An arginine, side by side with a lysine in an exposed loop, gave this site its character. It belonged to the preprotein translocase subunit YajC from a Dehalococcoidia bacterium, and our binder was an antibody Fv.

The target sequence: MMYFLMIRPQRKRQKEHQQLMEELKRGDRVITAGGVYGVIETISDDSVVIKVESGATMRVARNSVAGKREK

The starting antibody: VH: EVQLQQPGPVLVKPGPSVKISCKASGFTITKSHIHWVKQSHGKSLEWIGLVYGGTGRTYYNQQFKGKATLTVDTSSSTAYMDLNSLTSEDSAVYYCTRTRRTSDYLDVWGTGTTVTVSS VL: QIVLTQSPALMAASPGEKVTITCSVSSSNPYISVHWYQQKSETSPKPWIYGTSNLVSGVPVRFSGSGSGTSYSLTISSMEAEDAATYYCQQDTPPPYTFGGGTKLEIK

Predicted complex (target, then binder):
């Protein structure tokens, strides 16, 4: 497989992360890069506050949100 | 100072399309989401969809998929809505409106464009 | 999709009267909030209350918003003539965004 074909999937993942960063919304079920699951309670330009299963909240970097969970 | 400017009223025939502009000033369009809302003759408001100013990606109300096409030109700070296959049911006032990516309420509204589709 | 039902559709109030407009949400989740917009004749809607209870800057303090679950309200503690308008509630969680049918408030 040509190395250029491997670069295209990596650019797709970068684009998907950009979309994720722009599309975060209060109430989204998310997982952080560190593996913490939570639900977004508030959103700022550079951070989000998530509520974890115990009911506790924590502030994480906005760009550390790795994905949404549908559940 | 923060504004969304739309063209004045348009009168169009059934069948073709119309493209309505929404010029943003006083804020960074790439950090905003531009929504479009239809108001039929003083009736309730219907959400058409949005375009994300930072990526150009769109999200449509299912009722308007295929009817409306939303775009943004970041170089001119202008969002557009293209309404195709016009019928009299498309006659309405159309607003563009903004959310900041940090909140979910529509905090800036355009001046509105009245579209009249005549038979 | 979430349906918002406003009540009443039309009402009138005398100066000084307390006014309550309600917005019922067809189903709820813990992250839903309701926003309110004021629209006067031939003008664009204006944001009025956001996040259920927060007044937009410049909105008179006689306005308040409240609610949770499936029931939300906008209250004017003492009606003034300038408050005559149509009020719309709106929800954003989940998409599509939906609006109530509006409450037209008139001055007696």
């Amino acid at each position: 497989m040509m190395y250029f074909l491997m670069i295209r999937p990596q650019r797709k993942r970068q684009k998907e992360h950009q979309q994720l960063m722009e599309e975060l919304k209060r109430g989204d079920r998310v997982i952080t890069a560190g593996g913490v699951y939570g639900v977004i309670e508030t959103i700022s330009d550079d951070s989000v506050v998530i509520k974890v299963e115990s009911g506790a909240t924590m502030r994480v970097a906005r760009n550390s949100v790795a994905g949404k969970r549908e559940k | 100072e923060v504004q969304l400017q739309q063209p004045g009223p348009v009168l169009v025939k059934p069948g073709p399309s119309v493209k309505i502009s929404c010029k943003a000033s006083g804020f960074t369009i790439t950090k905003s989401h531009i929504h479009w809302v239809k108001q039929s003759h003083g009736k309730s408001l219907e959400w058409i969809g949005l375009v994300y100013g930072g990526t150009g990606r769109t999200y449509y109300n299912q009722q308007f998929k295929g009817k409306a096409t939303l775009t943004v030109d970041t170089s001119s700070s202008t969002a557009y809505m293209d309404l195709n296959s016009l019928t009299s049911e498309d006659s309405a006032v159309y607003y563009c409106t903004r959310t900041r990516r940090t909140s979910d309420y529509l905090d800036v509204w355009g001046t509105g464009t009245t579209v009249t589709v005549s038979s | 999709q979430i349906v918002l039902t406003q009540s009443p559709a039309l009402m009138a109030a005398s100066p000084g009267e307390k006014v309550t407009i309600t917005c019922s949400v067809s189903s709820s989740n813990p992250y839903i909030s309701v926003h309110w917009y004021q629209q006067k004749s031939e003008t664009s809607p204006k944001p009025w209350i956001y996040g259920t209870s927060n007044l937009v800057s410049g909105v008179p303090v006689r306005f308040s918003g409240s609610g949770s679950g499936t029931s939300y309200s906008l209250t004017i503690s003492s009606m003034e003539a300038e408050d005559a308008a149509t009020y719309y509630c709106q929800q954003d969680t989940p998409p599509p965004y939906t609006f109530g049918g509006g409450t037209k408030l008139e001055i007696k």

Every structure and binding outcome here was a computational estimate, and none was measured. HC and LC mark the antibody's heavy and light chains, each numbered sequentially; residues without a prefix belong to the target.

At the start, HC CDR2 faced a helix carrying Glu22 and Glu23, HC CDR3 reached toward Asp45 and Arg62, and the LC met the basic loop, Lys25 and Arg26. We'll compare each mutant with the parent sequence, the best design up to that point.

## Mutant 1

HC Tyr52→Arg with HC Arg57→Lys was predicted to diminish binding sharply. HC Tyr52 had rested against Glu22 and Glu23, while HC Arg57 touched Gln19 and formed a salt bridge with Glu23. The mutant could not be placed reliably, so its contacts offered no explanation. The parent stayed.

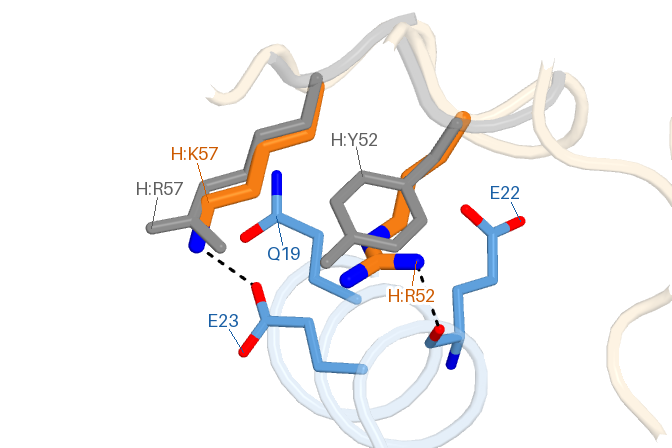
HC Tyr52→Arg and HC Arg57→Lys near Gln19, Glu22 and Glu23, with old side chains gray, new ones orange and target residues blue. Throughout, dashed lines are the polar contacts of just the one model drawn; a bond that most other predictions lack is treated as absent in the text.

## Mutant 2

LC Tyr31→Gly and LC Asp92→Ser together diminished predicted binding. Glycine kept the backbone hydrogen bond to Arg26 but had no ring to cover Arg26, Gly27 and Val39. Serine lost the backbone bond to Lys25. That lysine also gave up its salt bridge with HC Asp104, and its new hydrogen bond to LC Tyr97 apparently fell short of compensating.

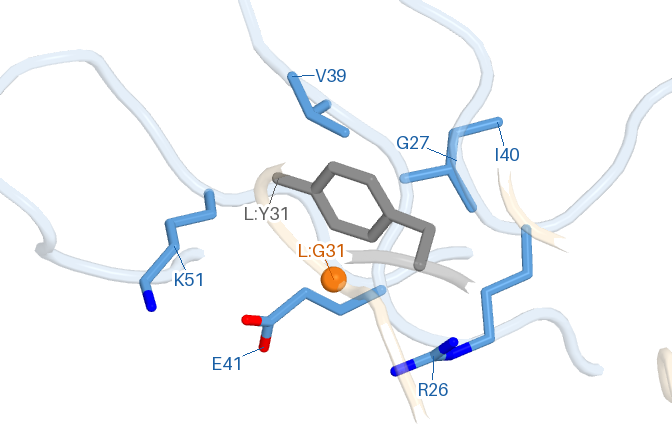
LC Tyr31→Gly with Arg26, Gly27, Val39 and nearby target residues.

## Mutant 3

LC Pro95→Asn left predicted binding about the same. The proline had leaned on Lys25, whereas asparagine found no lasting partner. Perhaps that contact mattered little, or gains elsewhere, including a hydrogen bond from LC Tyr31 to Glu41, offset it. The proline was kept.

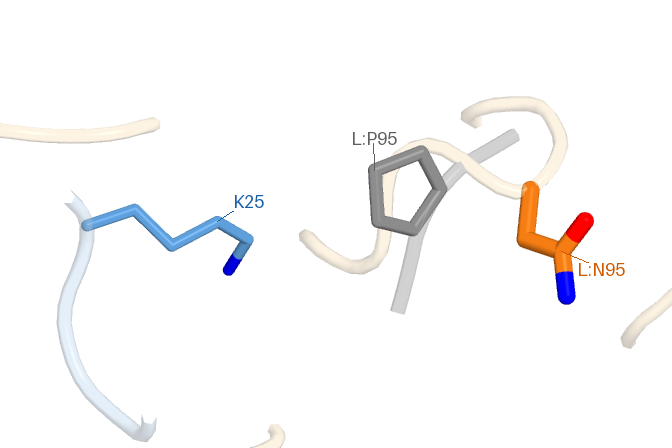
LC Pro95→Asn beside Lys25.

## Mutant 4

With HC Asp104→Ala and LC Asp92→Glu, binding was predicted to diminish. Alanine removed a salt bridge to Lys25. Glutamate preserved the charge of LC Asp92, yet lost its backbone bond to Lys25 and merely grazed Arg26. Loosening the hold on that lysine from both chains was the likely cost.

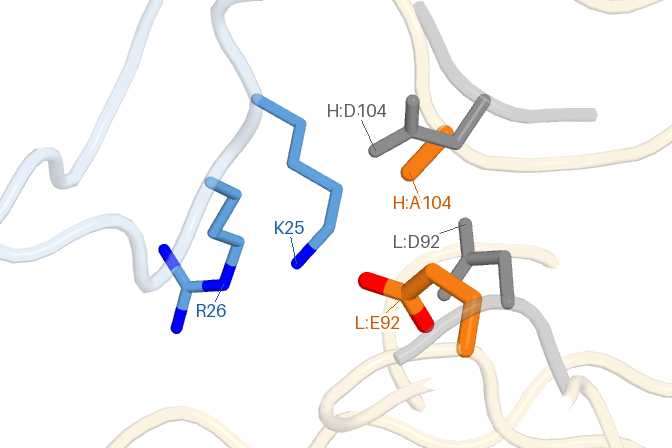
HC Asp104→Ala and LC Asp92→Glu around Lys25 and Arg26.

## Mutant 5

HC Arg101→Trp was predicted to boost binding. The arginine had paired with Glu22, but it also sat near the like charge of Arg62. Tryptophan lay against Met21, Glu22 and Arg62 and hydrogen-bonded to Asp45. Notice the trade: relief from repulsion and a broad ring surface seemed to outweigh a salt bridge. This became the parent sequence.

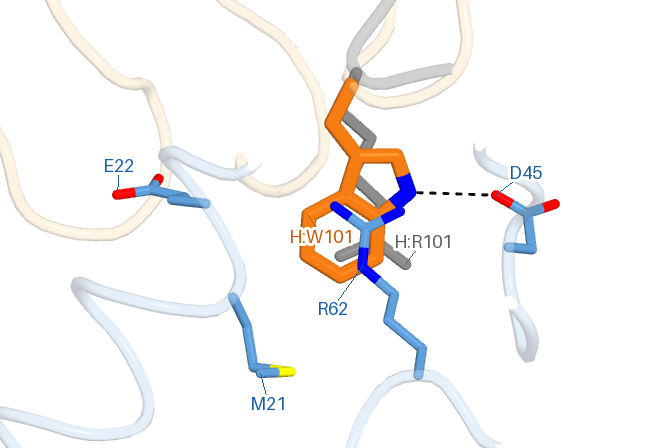
HC Arg101→Trp among Met21, Glu22, Asp45 and Arg62.

## Mutant 6

Combining HC Thr55→Ser, HC Arg57→Lys and LC Thr93→Asp made little difference to predicted binding. Serine retained the hydrogen bonds to Glu22 with less packing, lysine maintained the Glu23 salt bridge, and aspartate added one to Lys25. None was carried forward. Since lysine was tolerated here, suspicion for the first mutant shifted toward HC Tyr52→Arg.

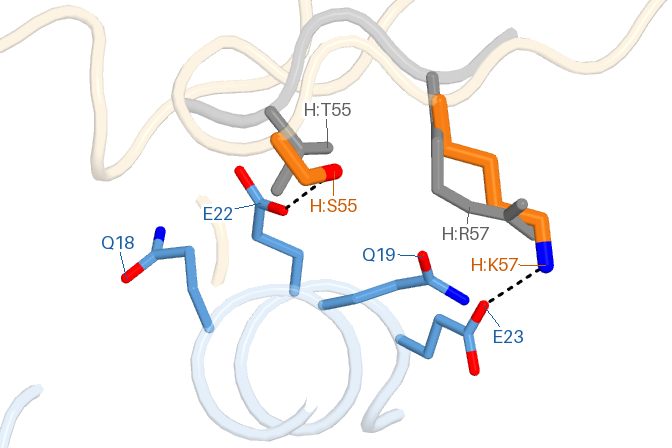
HC Thr55→Ser and HC Arg57→Lys along Gln18, Gln19, Glu22 and Glu23.

## Mutant 7

HC Ser103→Asp plus LC Tyr31→Trp gave a predicted boost in binding. The serine had no stable contact, but aspartate formed salt bridges with Lys25 and Arg26, along with backbone hydrogen bonds to the latter. LC Asp92 now paired with Arg26 too. Tryptophan simply reproduced the tyrosine's contacts, making the aspartate the likelier cause, though it was not tested alone. Both entered the parent sequence.

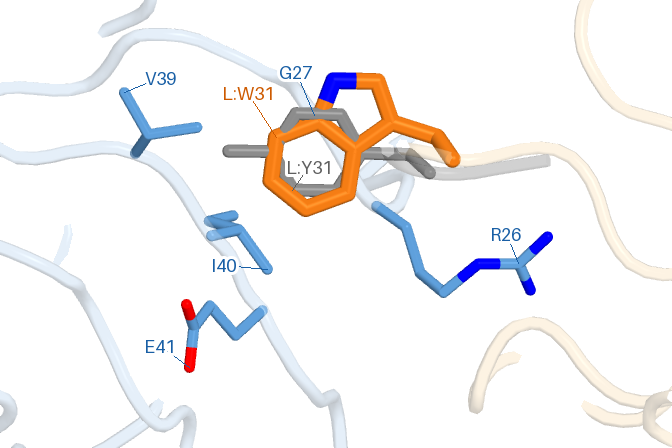
LC Tyr31→Trp with Arg26, Gly27, Val39, Ile40 and Glu41.

## Mutant 8

Predicted binding diminished greatly with HC Trp101→Gly. Gone were the packing against Met21 and Arg62 and the hydrogen bonds to Asp45 and Arg62. HC Asp103 also lost its salt bridge to Lys25, suggesting that the ring helped hold the surrounding loop in place. Tryptophan stayed.

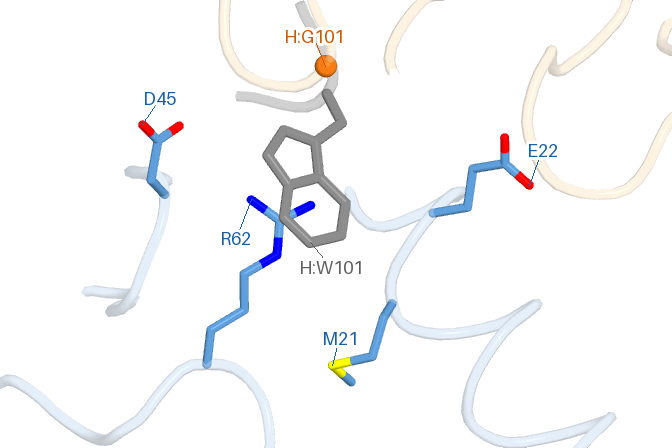
HC Trp101→Gly with Met21, Glu22, Asp45 and Arg62.

## Mutant 9

LC Trp31→Tyr, LC Ser33→Trp and LC Thr93→Asn were together predicted to boost binding. The restored tyrosine made the same contacts as before. At LC position 33, tryptophan settled against Arg26, which serine had hardly reached; aromatic rings make good partners for arginine's flat, charged tip. Asparagine still packed against Lys25, but exchanged threonine's hydrogen bonds for one to the Arg26 backbone. The credit could not be divided, and all three joined the parent sequence.

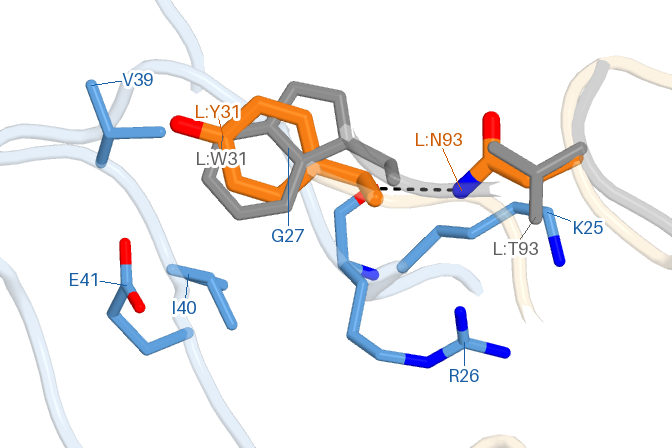
LC Trp31→Tyr and LC Thr93→Asn near Lys25, Arg26, Gly27 and Val39.

## Mutant 10

For HC Tyr52→Leu with HC Arg57→Tyr, the prediction was greatly diminished binding. Leucine touched only Glu22 and tyrosine only Gln19, so both let go of Glu23. HC Tyr59 picked up a hydrogen bond there, probably a poor substitute for a charge pair. Salt bridges from HC Arg100 to Asp45 and HC Asp103 to Lys25 also disappeared.

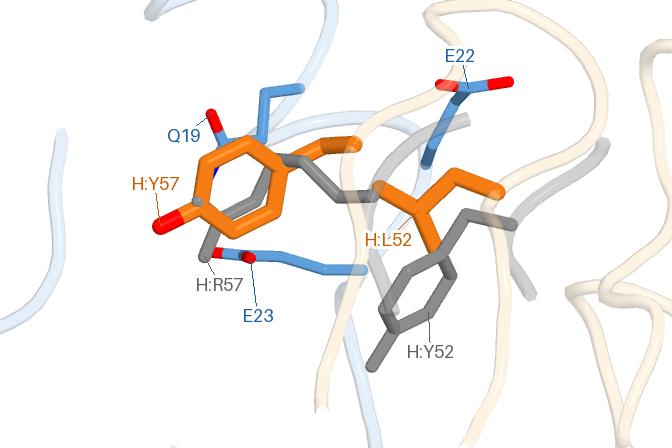
HC Tyr52→Leu and HC Arg57→Tyr facing Gln19, Glu22 and Glu23.

## Mutant 11

HC Tyr52→Lys, HC Asp103→Leu and LC Trp33→Asp were predicted to diminish binding severely. They removed a ring from the acidic helix, an acid from the basic loop and a ring from Arg26. No dependable arrangement of the complex emerged, and any of the three could have been responsible.

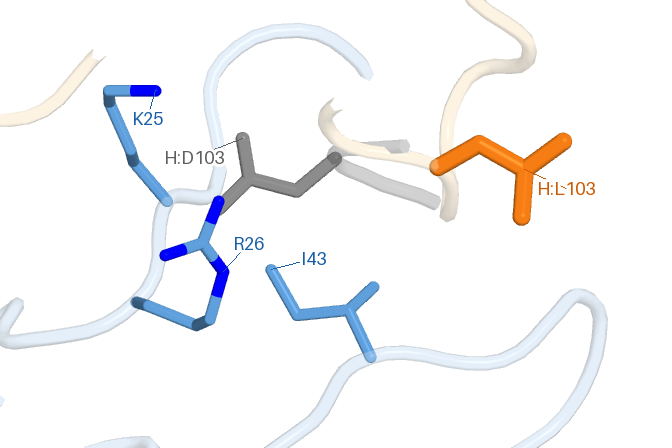
HC Asp103→Leu near Lys25, Arg26 and Ile43, with the mutant laid onto the parent's pose.

## Mutant 12

On its own, HC Arg57→Asn strongly diminished predicted binding. Asparagine still hydrogen-bonded to Glu23, but the salt bridge and the packing on Gln19 and Glu23 were lost, as were several contacts at Asp45 and Lys25. A short, neutral side chain apparently could not secure this end of the interface.

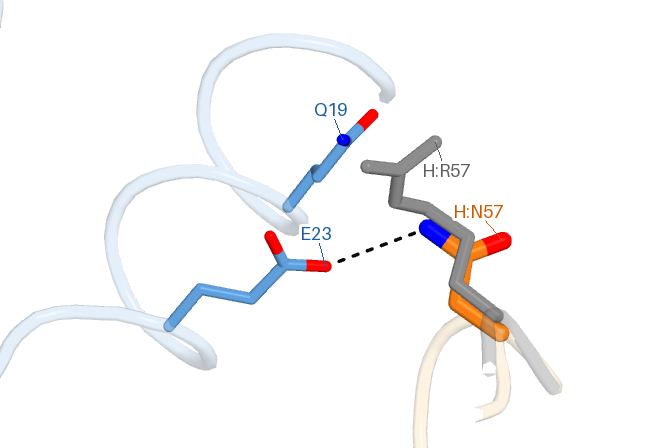
HC Arg57→Asn beside Gln19 and Glu23.

## Mutant 13

A large predicted drop in binding followed HC Arg100→His and HC Trp101→Leu. Histidine, shorter and mostly uncharged, abandoned the Asp45 salt bridge. Leucine touched only Asp45, leaving Met21 and Arg62 behind, and its side chain could donate no hydrogen bond. Either loss may have contributed.

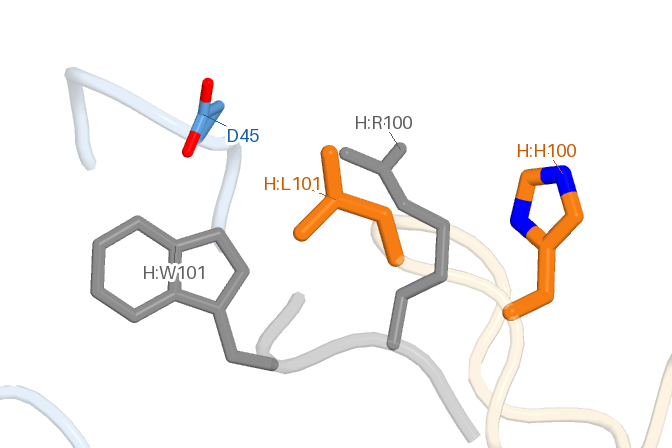
HC Arg100→His and HC Trp101→Leu near Asp45, with the parent laid onto the new pose.

## Mutant 14

HC Arg57→Gln was predicted to diminish binding markedly. The placement of the antibody was too uncertain to read contacts. Still, glutamine is longer than asparagine and equally neutral, which suggested that Glu23 needed a positive partner.

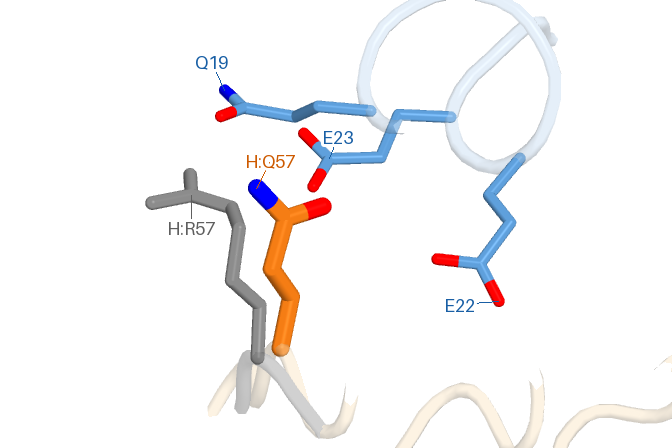
HC Arg57→Gln near Gln19, Glu22 and Glu23, with the mutant laid onto the parent's pose.

## Mutant 15

Pairing HC Arg57→Phe with LC Asp92→Ala diminished predicted binding steeply. These mutations took away the charges that had paired with Glu23 and Arg26, respectively. Without a trustworthy model of the complex, their effects could not be separated.

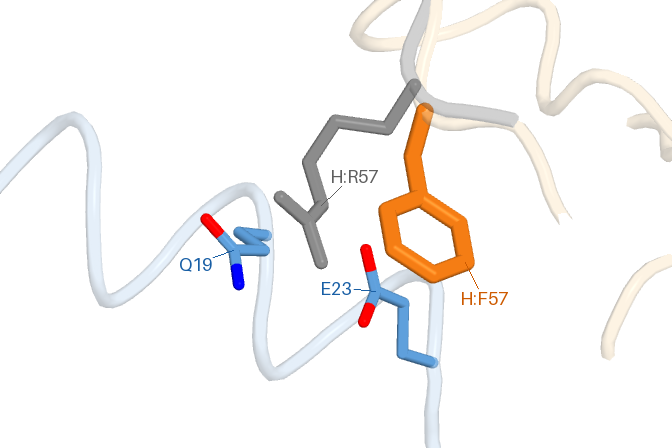
HC Arg57→Phe near Gln19 and Glu23, with the mutant laid onto the parent's pose.

## Mutant 16

HC Thr102→Leu, too, was predicted to diminish binding greatly. Threonine had nestled against Ile43, Ser44 and Asp45; leucine lay against Glu23 and Lys25 instead. HC Trp101 shifted toward Ile43 and Ser44, losing Met21 and its Asp45 hydrogen bond. The bulkier side chain seemed to have forced a different fit.

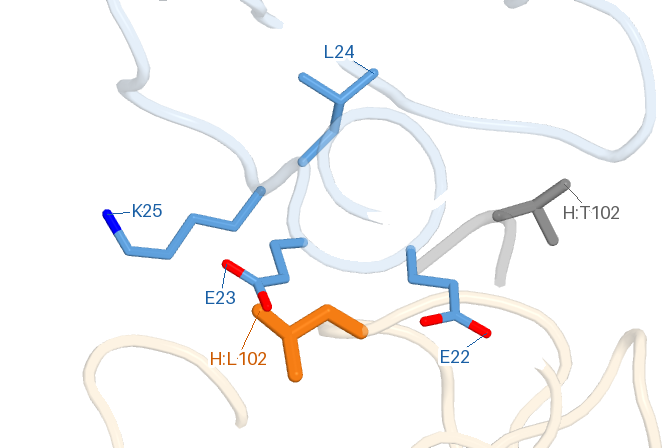
HC Thr102→Leu with Glu22, Glu23, Leu24 and Lys25, with the parent laid onto the new pose.

## The design and the site

The best design was mutant 9, carrying HC Arg101→Trp, HC Ser103→Asp, LC Ser33→Trp and LC Thr93→Asn. Its interface was modelled with confidence, and its predicted binding was far stronger than at the start.

Its sequence: VH: EVQLQQPGPVLVKPGPSVKISCKASGFTITKSHIHWVKQSHGKSLEWIGLVYGGTGRTYYNQQFKGKATLTVDTSSSTAYMDLNSLTSEDSAVYYCTRTRWTDDYLDVWGTGTTVTVSS VL: QIVLTQSPALMAASPGEKVTITCSVSSSNPYIWVHWYQQKSETSPKPWIYGTSNLVSGVPVRFSGSGSGTSYSLTISSMEAEDAATYYCQQDNPPPYTFGGGTKLEIK

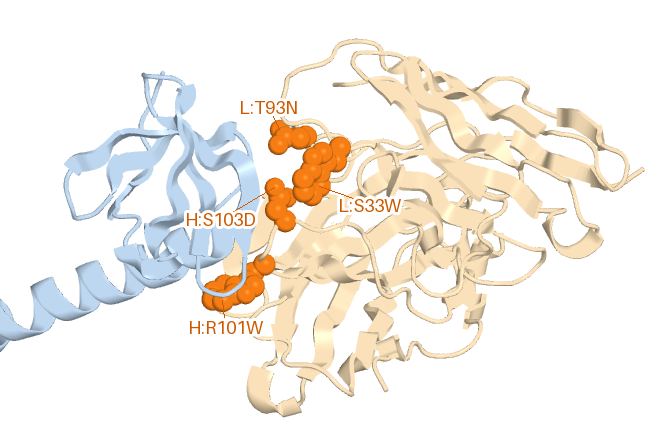
The final complex, with the target pale blue, the antibody pale orange and side chains that differ from the start as orange spheres.

So what did this target want? At the acidic helix, the predictions favored a long positive side chain at HC 57, arginine or lysine, with HC Tyr52 alongside. Toward Met21, Asp45 and Arg62, they favored tryptophan at HC 101 and a compact threonine at HC 102. Around Lys25 and Arg26, they favored aspartates at HC 103 and LC 92 and aromatic rings at LC 31 and LC 33. Those loop preferences, like the ones for HC Tyr52 and HC Arg100, rested on combined mutations and were less certain.

The predictions argued against neutral residues at HC 57, arginine or smaller side chains at HC 101, leucine at HC 102, and stripping acidic partners from the basic loop.